The starting design was an antibody Fv directed at an antibiotic biosynthesis monooxygenase from a Caulobacteraceae bacterium.

Target: MAVGAVARFRCAPGAEDKVAEILTRLRGDVRKEPGNLVYDIYRSRADPSAIVVLERYRDREAVRTHAGAAYVQAFGEAVRPLLQSDIEVEILQGVGDE

Starting design: VH: QVQLQQSGAELVRPGTSVKISCKASGYWFGFIFIGWVKQRPGHGLEWIGDILPRYKLENYNEKFKGKATLTADTSSSTAYMQLSSLTSEDSAVYFCATRSGDTIYWGQGTTLTVSS VL: DIQMTQSSSSFSVSLGDRTTITCKASEDISNKLAWFQQKPGNAPRLLISGASSRATGVPSRFSGSGSGKDYTLSITSLQTEDVATYYCQQSYSSKLTFGGGTKLEIK

The two are predicted to dock like this:
Amino acid sequence: MAVGAVARFRCAPGAEDKVAEILTRLRGDVRKEPGNLVYDIYRSRADPSAIVVLERYRDREAVRTHAGAAYVQAFGEAVRPLLQSDIEVEILQGVGDE
Amino acid sequence: QVQLQQSGAELVRPGTSVKISCKASGYWFGFIFIGWVKQRPGHGLEWIGDILPRYKLENYNEKFKGKATLTADTSSSTAYMQLSSLTSEDSAVYFCATRSGDTIYWGQGTTLTVSS
Amino acid sequence: DIQMTQSSSSFSVSLGDRTTITCKASEDISNKLAWFQQKPGNAPRLLISGASSRATGVPSRFSGSGSGKDYTLSITSLQTEDVATYYCQQSYSSKLTFGGGTKLEIK
């Protein structure tokens, strides 16, 4: 059962490009995970401080593998000082075969 | 450095519920899981389950489904475990734990005594 | 679920001796094996990760070895502070499991 997620990163003023750079590096590692199906990074058109990531994983175990990876933990420490608030995550359940 | 601080010991009656807390500091709470472990004298360590706070996804050992409910509040960096319908079998020390890098950090433990 | 078996529940050992503690997994866990030390009244302490990697601050008299399904914790020159219960744990599966523990006692 696929797990979808929308993650919103509210960057500190002036940190948007740096956060995007760090996320792009993380994406390279995440896309190598057998259970990651989607990891796409976008700038919000409505909120210039926000970077939005669309994620999809094969199942719950794939999400656990992702969250426990050393490079994900290192990413969290690197990006934390560049954000003005906690990352907002909405978990999504597939409709039908999603 | 990562630190996990658990709520204090509980003495409760059978049939009631209890909620044990685990407050995380020294890292960004939402990027890792918080796991819960039960230890009774003579029974070793049992994994109860864990929660991914940012994803709000719980995973339970089948033995503890219906007994334990895991939640988390990312704004306070606190994870919770509620144990319901308590019996003497639930008397134990309960630990929260998390992995950060190649290291595992443990809370100090919360002793639960269920006594009639 | 991956079952972890520590065949001995306790050992009686003399100070200064060498001892080994074994742990067997029900399936190949690809060295995703940790060893923990626990003294009464305390939380477990990580000793070894990845089957053989000593955690920071752990004395060199502790070492881990093994592969596949079979793993060993070795303690040389046993000291009084090493009297504890030792647990193995696999992290190959997201459903983590522990061995039953092995208690070291002083003769």

The heavy chain (HC) supplied most of the interface, with CDR-H1 and CDR-H2 lying against target helices and neighbouring strand and loop residues. The light chain (LC) added a hydrogen bond from CDR-L3. Numbering is sequential along each chain, and residues without an HC or LC prefix are the target's. All structures and changes in binding were computed, not measured. Each design was compared with the best so far, called the template.

## Design 1

Leucine was put in place of HC Phe31, which had packed against Val72, Phe75, Gly76 and Ile87, and glycine in place of HC Leu57, which had touched Val63. This was a poorer predicted binder, with no reliable pose. Both mutations removed nonpolar surface, and either could have been responsible.

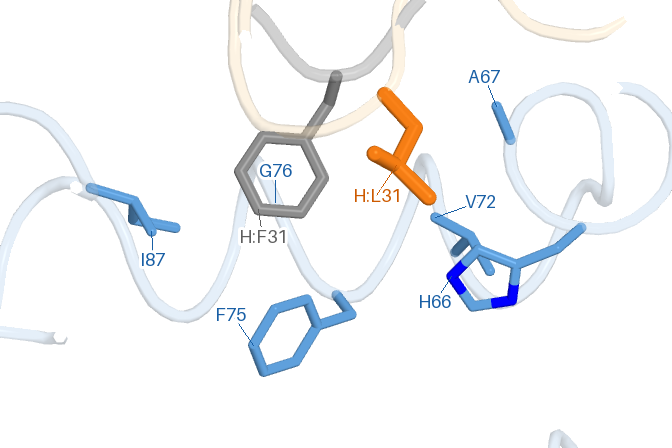
Leucine in place of HC Phe31 near Val72, Phe75 and Ile87, overlaid on the template pose (old side chains gray, new orange, target blue). Only one of the repeated predictions is pictured each time, with dashes for its possible hydrogen bonds; some don't hold up in repeat predictions, and the text doesn't count them.

## Design 2

This design had asparagine in place of HC Asp50, phenylalanine in place of HC Tyr55 and glutamate in place of HC Arg99. HC Asp50 had formed a salt bridge with Arg64, HC Tyr55 had contacted Val63 and Ile91, and HC Arg99 had no stable partner. Predicted binding was greatly reduced. The pose was uncertain, but losing the charge opposite Arg64 was one plausible cause.

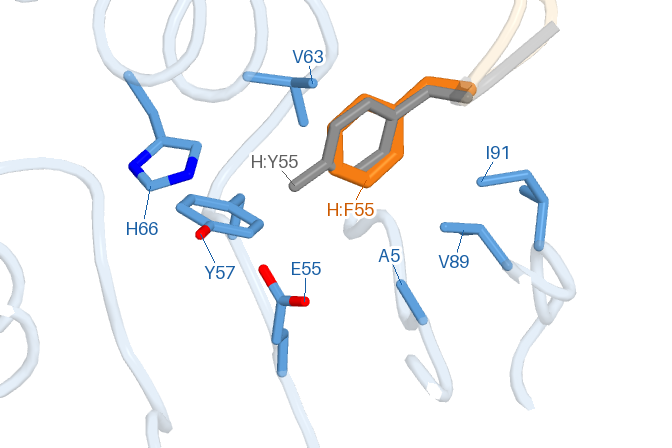
Phenylalanine in place of HC Tyr55, with Glu55, Val63 and Ile91.

## Design 3

Tyrosine was introduced in place of HC Trp28, and lysine in place of the noncontacting HC Gly101. The tryptophan had lain against Gly76, Val79, Arg80 and Ile87 and hydrogen-bonded to Asp86. Predicted binding was essentially unchanged, and the template was kept. The smaller ring still met Gly76 and Arg80, while HC Arg54 reached Asp86, perhaps compensating.

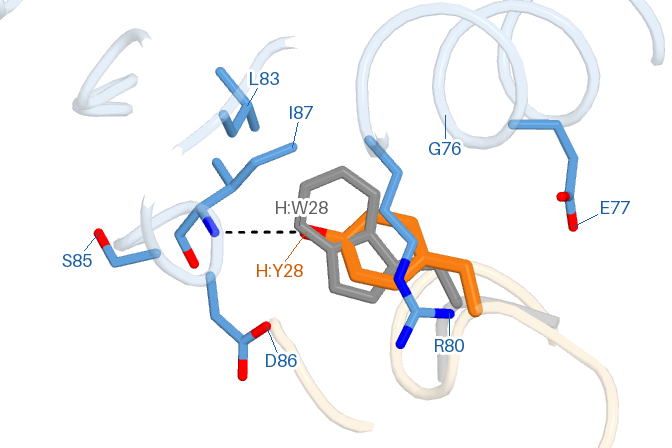
Tyrosine in place of HC Trp28, with Gly76, Arg80 and Asp86.

## Design 4

Tyrosine in place of HC Leu52, which had rested on Arg64 and Ala67, accompanied lysine in place of HC Tyr55, the partner of Val63 and Ile91. The pair was predicted to be very harmful and gave no dependable pose. Crowding against the helix or a charge on nonpolar surface may have contributed.

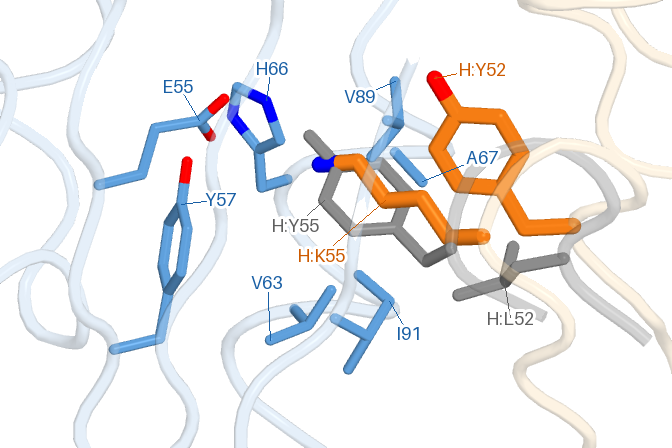
Lysine in place of HC Tyr55 and tyrosine in place of HC Leu52, with Val63, Ala67 and Ile91.

## Design 5

The mutations were glutamine in place of HC Tyr55, aspartate in place of HC Glu58 and aspartate in place of LC Ser94. The original residues had, respectively, covered Val63 and Ile91, hydrogen-bonded through the backbone to Arg60, and hydrogen-bonded to Glu61. Predicted binding was reduced, and the Fv could not be placed reliably. Lost aromatic packing or repulsion between LC Asp94 and Glu61 could explain this.

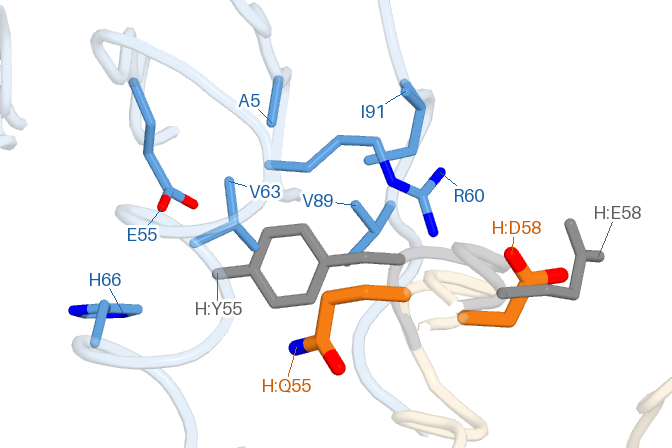
Glutamine in place of HC Tyr55 and aspartate in place of HC Glu58, overlaid on the template pose near Arg60, Val63 and Ile91.

## Design 6

Leucine in place of HC Tyr55 (on Val63 and Ile91) was combined with aspartate in place of HC Glu58 (backbone bonded to Arg60) and arginine in place of HC Ser100 (no stable contact). The combination was predicted to weaken binding. The Arg60 bond survived and HC Arg100 paired with Glu77, but the leucine touched Val89 and Ile91 without Val63, suggesting it could not span the ring's site.

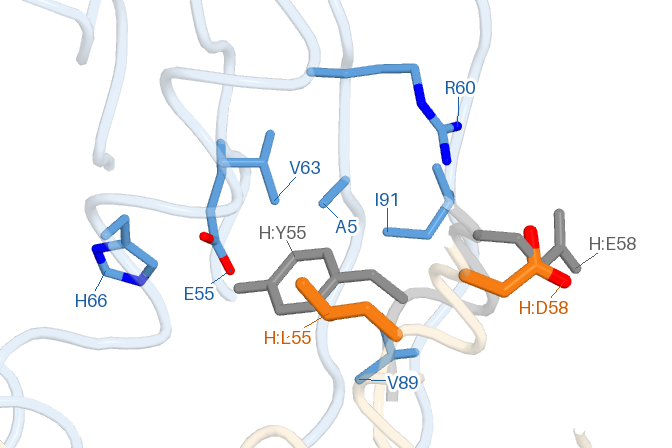
Leucine in place of HC Tyr55 and aspartate in place of HC Glu58, with Arg60, Val63, Val89 and Ile91.

## Design 7

Tryptophan was put in place of HC Phe31, which had covered Val72, Phe75, Gly76 and Ile87. Away from stable contacts, asparagine went in place of HC Arg99 and serine in place of HC Gly101. The set was predicted to be harmless but no advance, and was not retained. HC Trp31 kept Val72 and Ile87 and added a backbone hydrogen bond to Gln73, so another aromatic seemed acceptable.

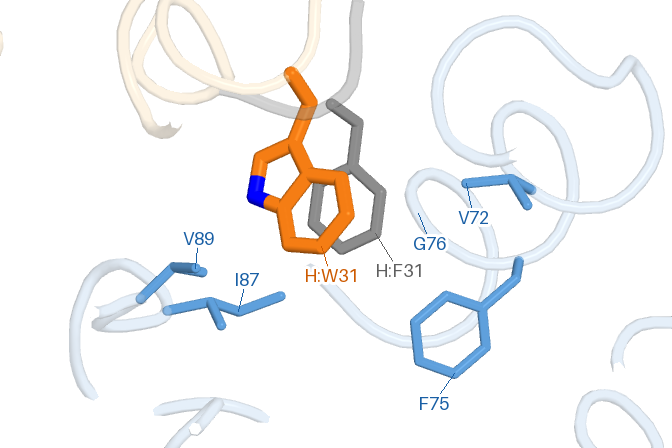
Tryptophan in place of HC Phe31, with Val72, Phe75 and Ile87.

## Design 8

Tryptophan in place of HC Asp50, the salt-bridge partner of Arg64, was paired with asparagine in place of the noncontacting HC Gly101. The result was a far poorer predicted binder without a credible pose. Since HC Gly101 had tolerated other mutations, exchanging the acid for a bulky neutral ring was the likelier cause.

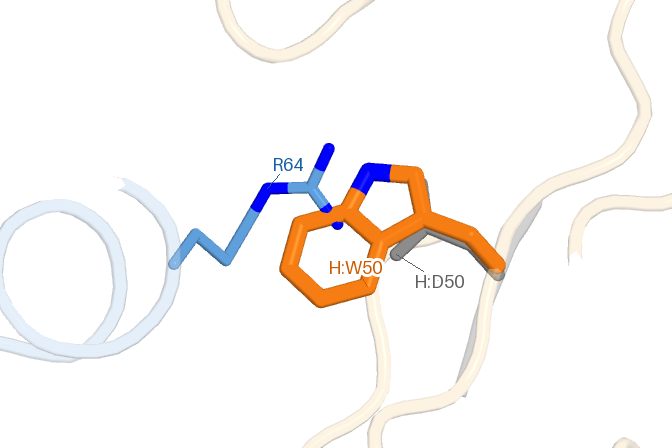
Tryptophan in place of HC Asp50, overlaid on the template pose beside Arg64.

## Design 9

Leucine was introduced in place of HC Gly30 and threonine in place of LC Ser52, neither of which had steadily touched the target. Predicted binding was greatly improved, and this became the template. HC Leu30 packed against Asp86 and Ile87, while HC Tyr27 gained contact with Glu77 and a hydrogen bond to the Gln73 backbone; HC Arg54 left Ile87. LC Thr52 made no stable contact, so new packing against the target loop was the likelier explanation, although neither mutation was tested alone.

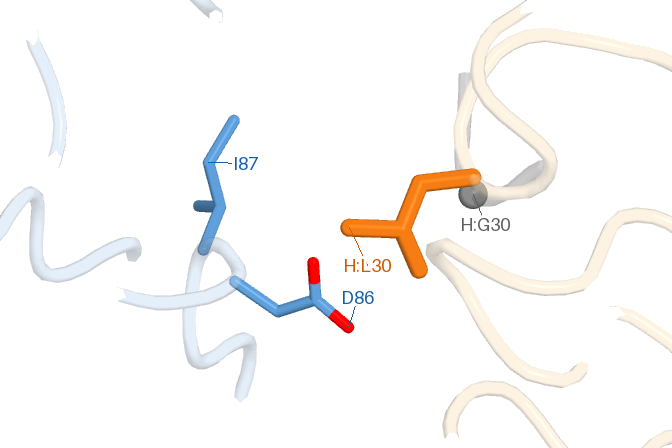
Leucine in place of HC Gly30, with Asp86 and Ile87.

## Design 10

Tryptophan was put in place of HC Phe33 and methionine in place of HC Tyr55. In the new template, the phenylalanine lay on Arg64, Ala67 and Gly68; the tyrosine met Ala5, Val63, His66, Val89 and Ile91 and hydrogen-bonded to Glu55. The mutations were predicted to be harmful. HC Trp33 kept only Arg64, and HC Met55 only Val63 and Ile91. New CDR-H3 backbone bonds to Gln73 apparently did not offset these losses.

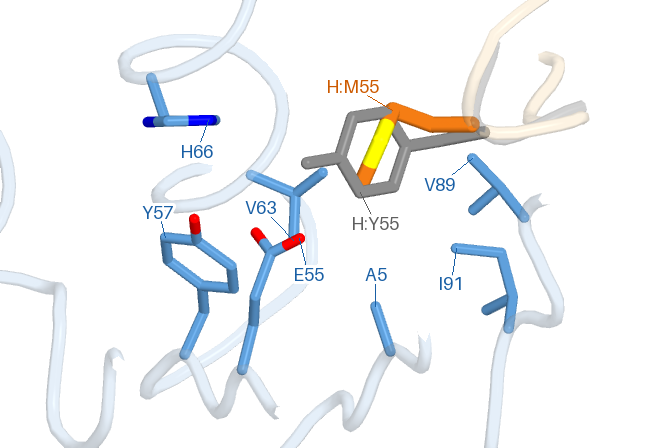
Methionine in place of HC Tyr55, with Glu55, Val63, Val89 and Ile91.

## Design 11

Histidine in place of HC Arg54, which had touched Val89, came with glutamine in place of HC Ser100, which had hydrogen-bonded to Gln73. Together they were predicted to weaken binding sharply. The histidine met Ile87 and Val89, but HC Gln100 only grazed Gln73, and HC Tyr27 lost its bond to that residue. These changes hardly explained so large a drop.

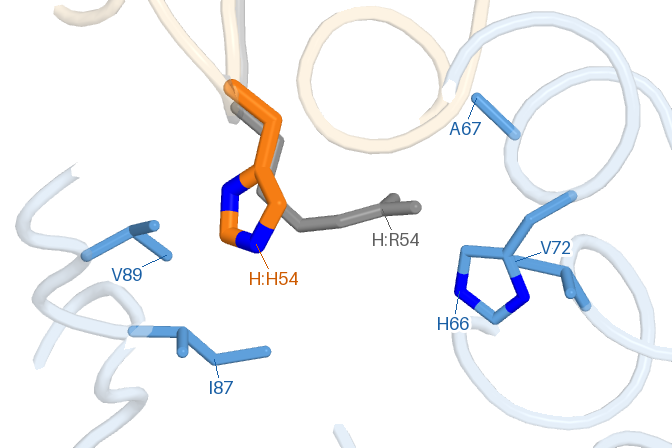
Histidine in place of HC Arg54, with Ile87 and Val89.

## Design 12

This design carried tyrosine in place of HC Arg54, which had rested on Val89, and glutamate in place of HC Tyr55, which had filled the site around Val63 and Ile91 and bonded to Glu55. Predicted binding was severely reduced, and no trustworthy pose emerged. A carboxylate would probably fit badly among nonpolar residues and beside the acidic Glu55.

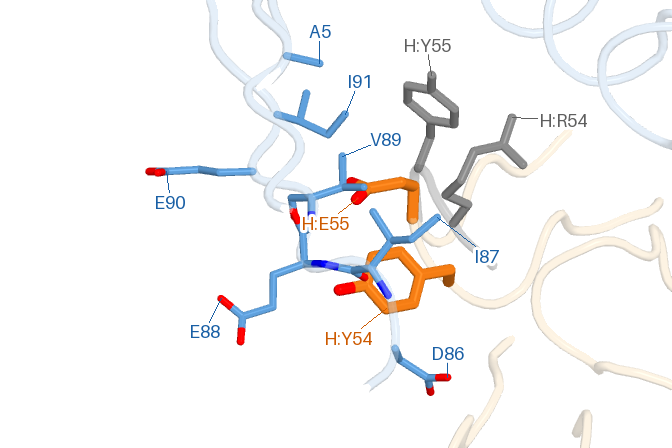
Glutamate in place of HC Tyr55 and tyrosine in place of HC Arg54, overlaid on the template pose near Ile87, Val89 and Ile91.

## Design 13

Tyrosines were put in place of HC Trp28 and the noncontacting HC Ile32. The tryptophan had touched Gly76, Arg80, Leu83, Asp86 and Ile87, hydrogen-bonding to Asp86. This was a better predicted binder and became the template. HC Tyr28 retained the Asp86 bond and added others to the Ile87 backbone and, through its own backbone, to Glu77. HC Tyr32 packed on Gln73 and hydrogen-bonded to Glu77, while HC Tyr27 exchanged those partners for Arg80. Rings bearing hydroxyls appeared to suit this polar patch. HC Tyr28 had brought no gain in design 3, suggesting that HC Tyr32 or the altered context mattered.

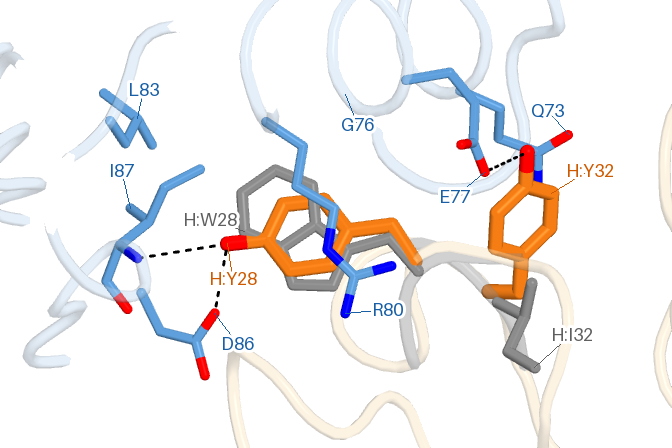
Tyrosines in place of HC Trp28 and HC Ile32, with Gln73, Glu77, Arg80 and Asp86.

## Design 14

Threonine in place of HC Phe31, the partner of Val72, Phe75, Gly76 and Ile87, accompanied histidine in place of HC Ser100, which by then only brushed Gln73. The pair was predicted to be strongly harmful. The threonine reached only Gln73, the histidine had no stable partner, and HC Tyr27 lost Arg80. Vacating the hydrophobic patch was probably the main cost.

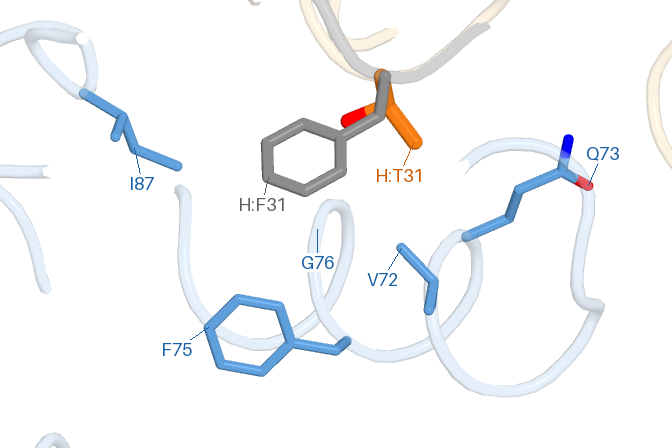
Threonine in place of HC Phe31, with Val72, Gln73, Phe75 and Ile87.

## Design 15

Aspartate was introduced in place of HC Glu58, whose backbone bonded to Arg60, and threonine in place of the noncontacting LC Ser93. Predicted binding was about the same, so the template stood. The aspartate kept the backbone bond and added a salt bridge to Arg60, perhaps too solvent-exposed to matter.

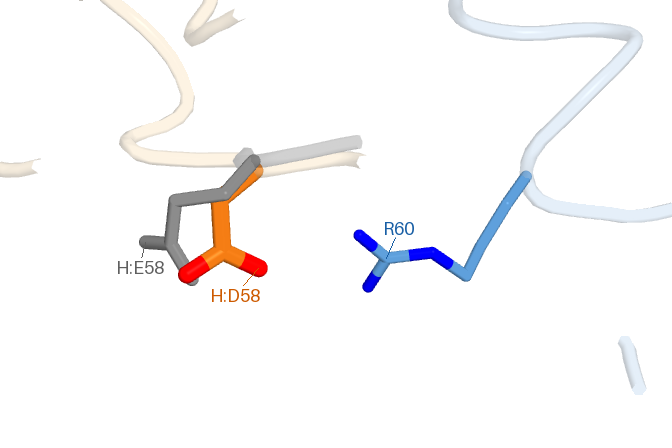
Aspartate in place of HC Glu58, with Arg60.

## Design 16

Isoleucine was put in place of HC Leu52, which at this stage touched Ala67. Glycine went in place of HC Asp102 and lysine in place of LC Leu96, both without stable contacts. The set was predicted to strengthen binding and was adopted. HC Ile52 met Arg64 as well as Ala67, HC Tyr55 gained His66, and HC Leu57 gained Arg60. CDR-H2 may have seated more closely, though indirect effects from the other mutations could not be excluded.

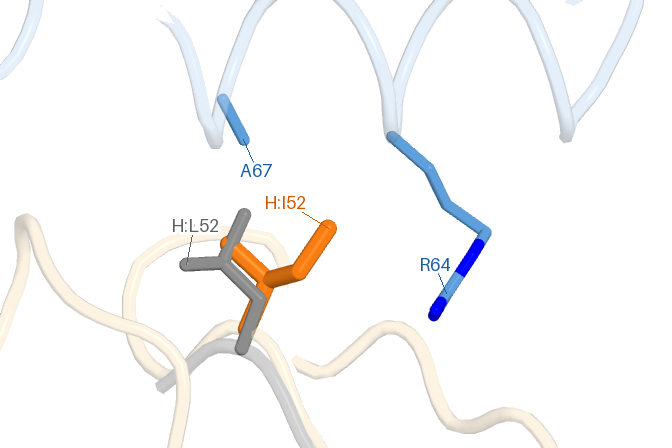
Isoleucine in place of HC Leu52, with Arg64 and Ala67.

## What the predictions favored

Design 16 was the best overall, a far better predicted binder than the start. It carried HC Tyr28, Leu30, Tyr32, Ile52 and Gly102, with LC Thr52 and Lys96.

Final design: VH: QVQLQQSGAELVRPGTSVKISCKASGYYFLFYFIGWVKQRPGHGLEWIGDIIPRYKLENYNEKFKGKATLTADTSSSTAYMQLSSLTSEDSAVYFCATRSGGTIYWGQGTTLTVSS VL: DIQMTQSSSSFSVSLGDRTTITCKASEDISNKLAWFQQKPGNAPRLLISGATSRATGVPSRFSGSGSGKDYTLSITSLQTEDVATYYCQQSYSSKKTFGGGTKLEIK

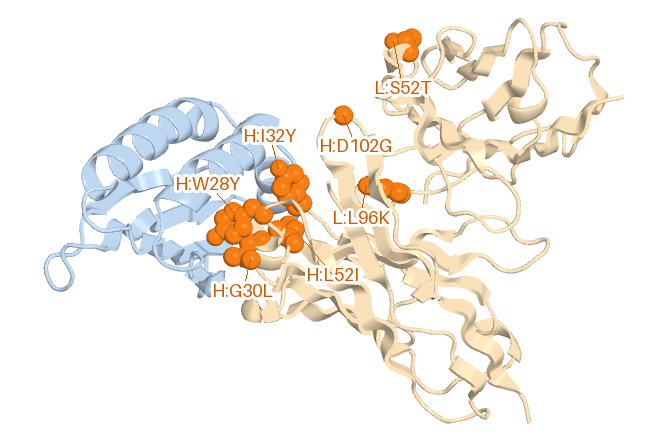
The final complex, with the target pale blue, the binder pale orange and side chains differing from the start as orange spheres.

Because mutations were always made in groups, individual preferences remained inferences. The predictions favored an aromatic at HC 31 over Val72, Phe75 and Ile87, and tyrosine at HC 55, packing among Val63, Val89 and Ile91 while bonding to Glu55. Around Arg64 they favored an acid at HC 50, phenylalanine at HC 33 and a branched aliphatic residue at HC 52. Gains accompanied leucine at HC 30 against the Asp86 loop and tyrosines at HC 28 and 32 along the polar edge of Gln73, Glu77 and Arg80.

The predictions argued against small, nonaromatic residues at HC 31 and against replacing HC Asp50, HC Arg54 or HC Tyr55, since every design that did so fared worse. Added salt bridges to Arg60 or Glu77 came with no overall gain, so close packing supported by hydrogen bonds appeared to serve this target better.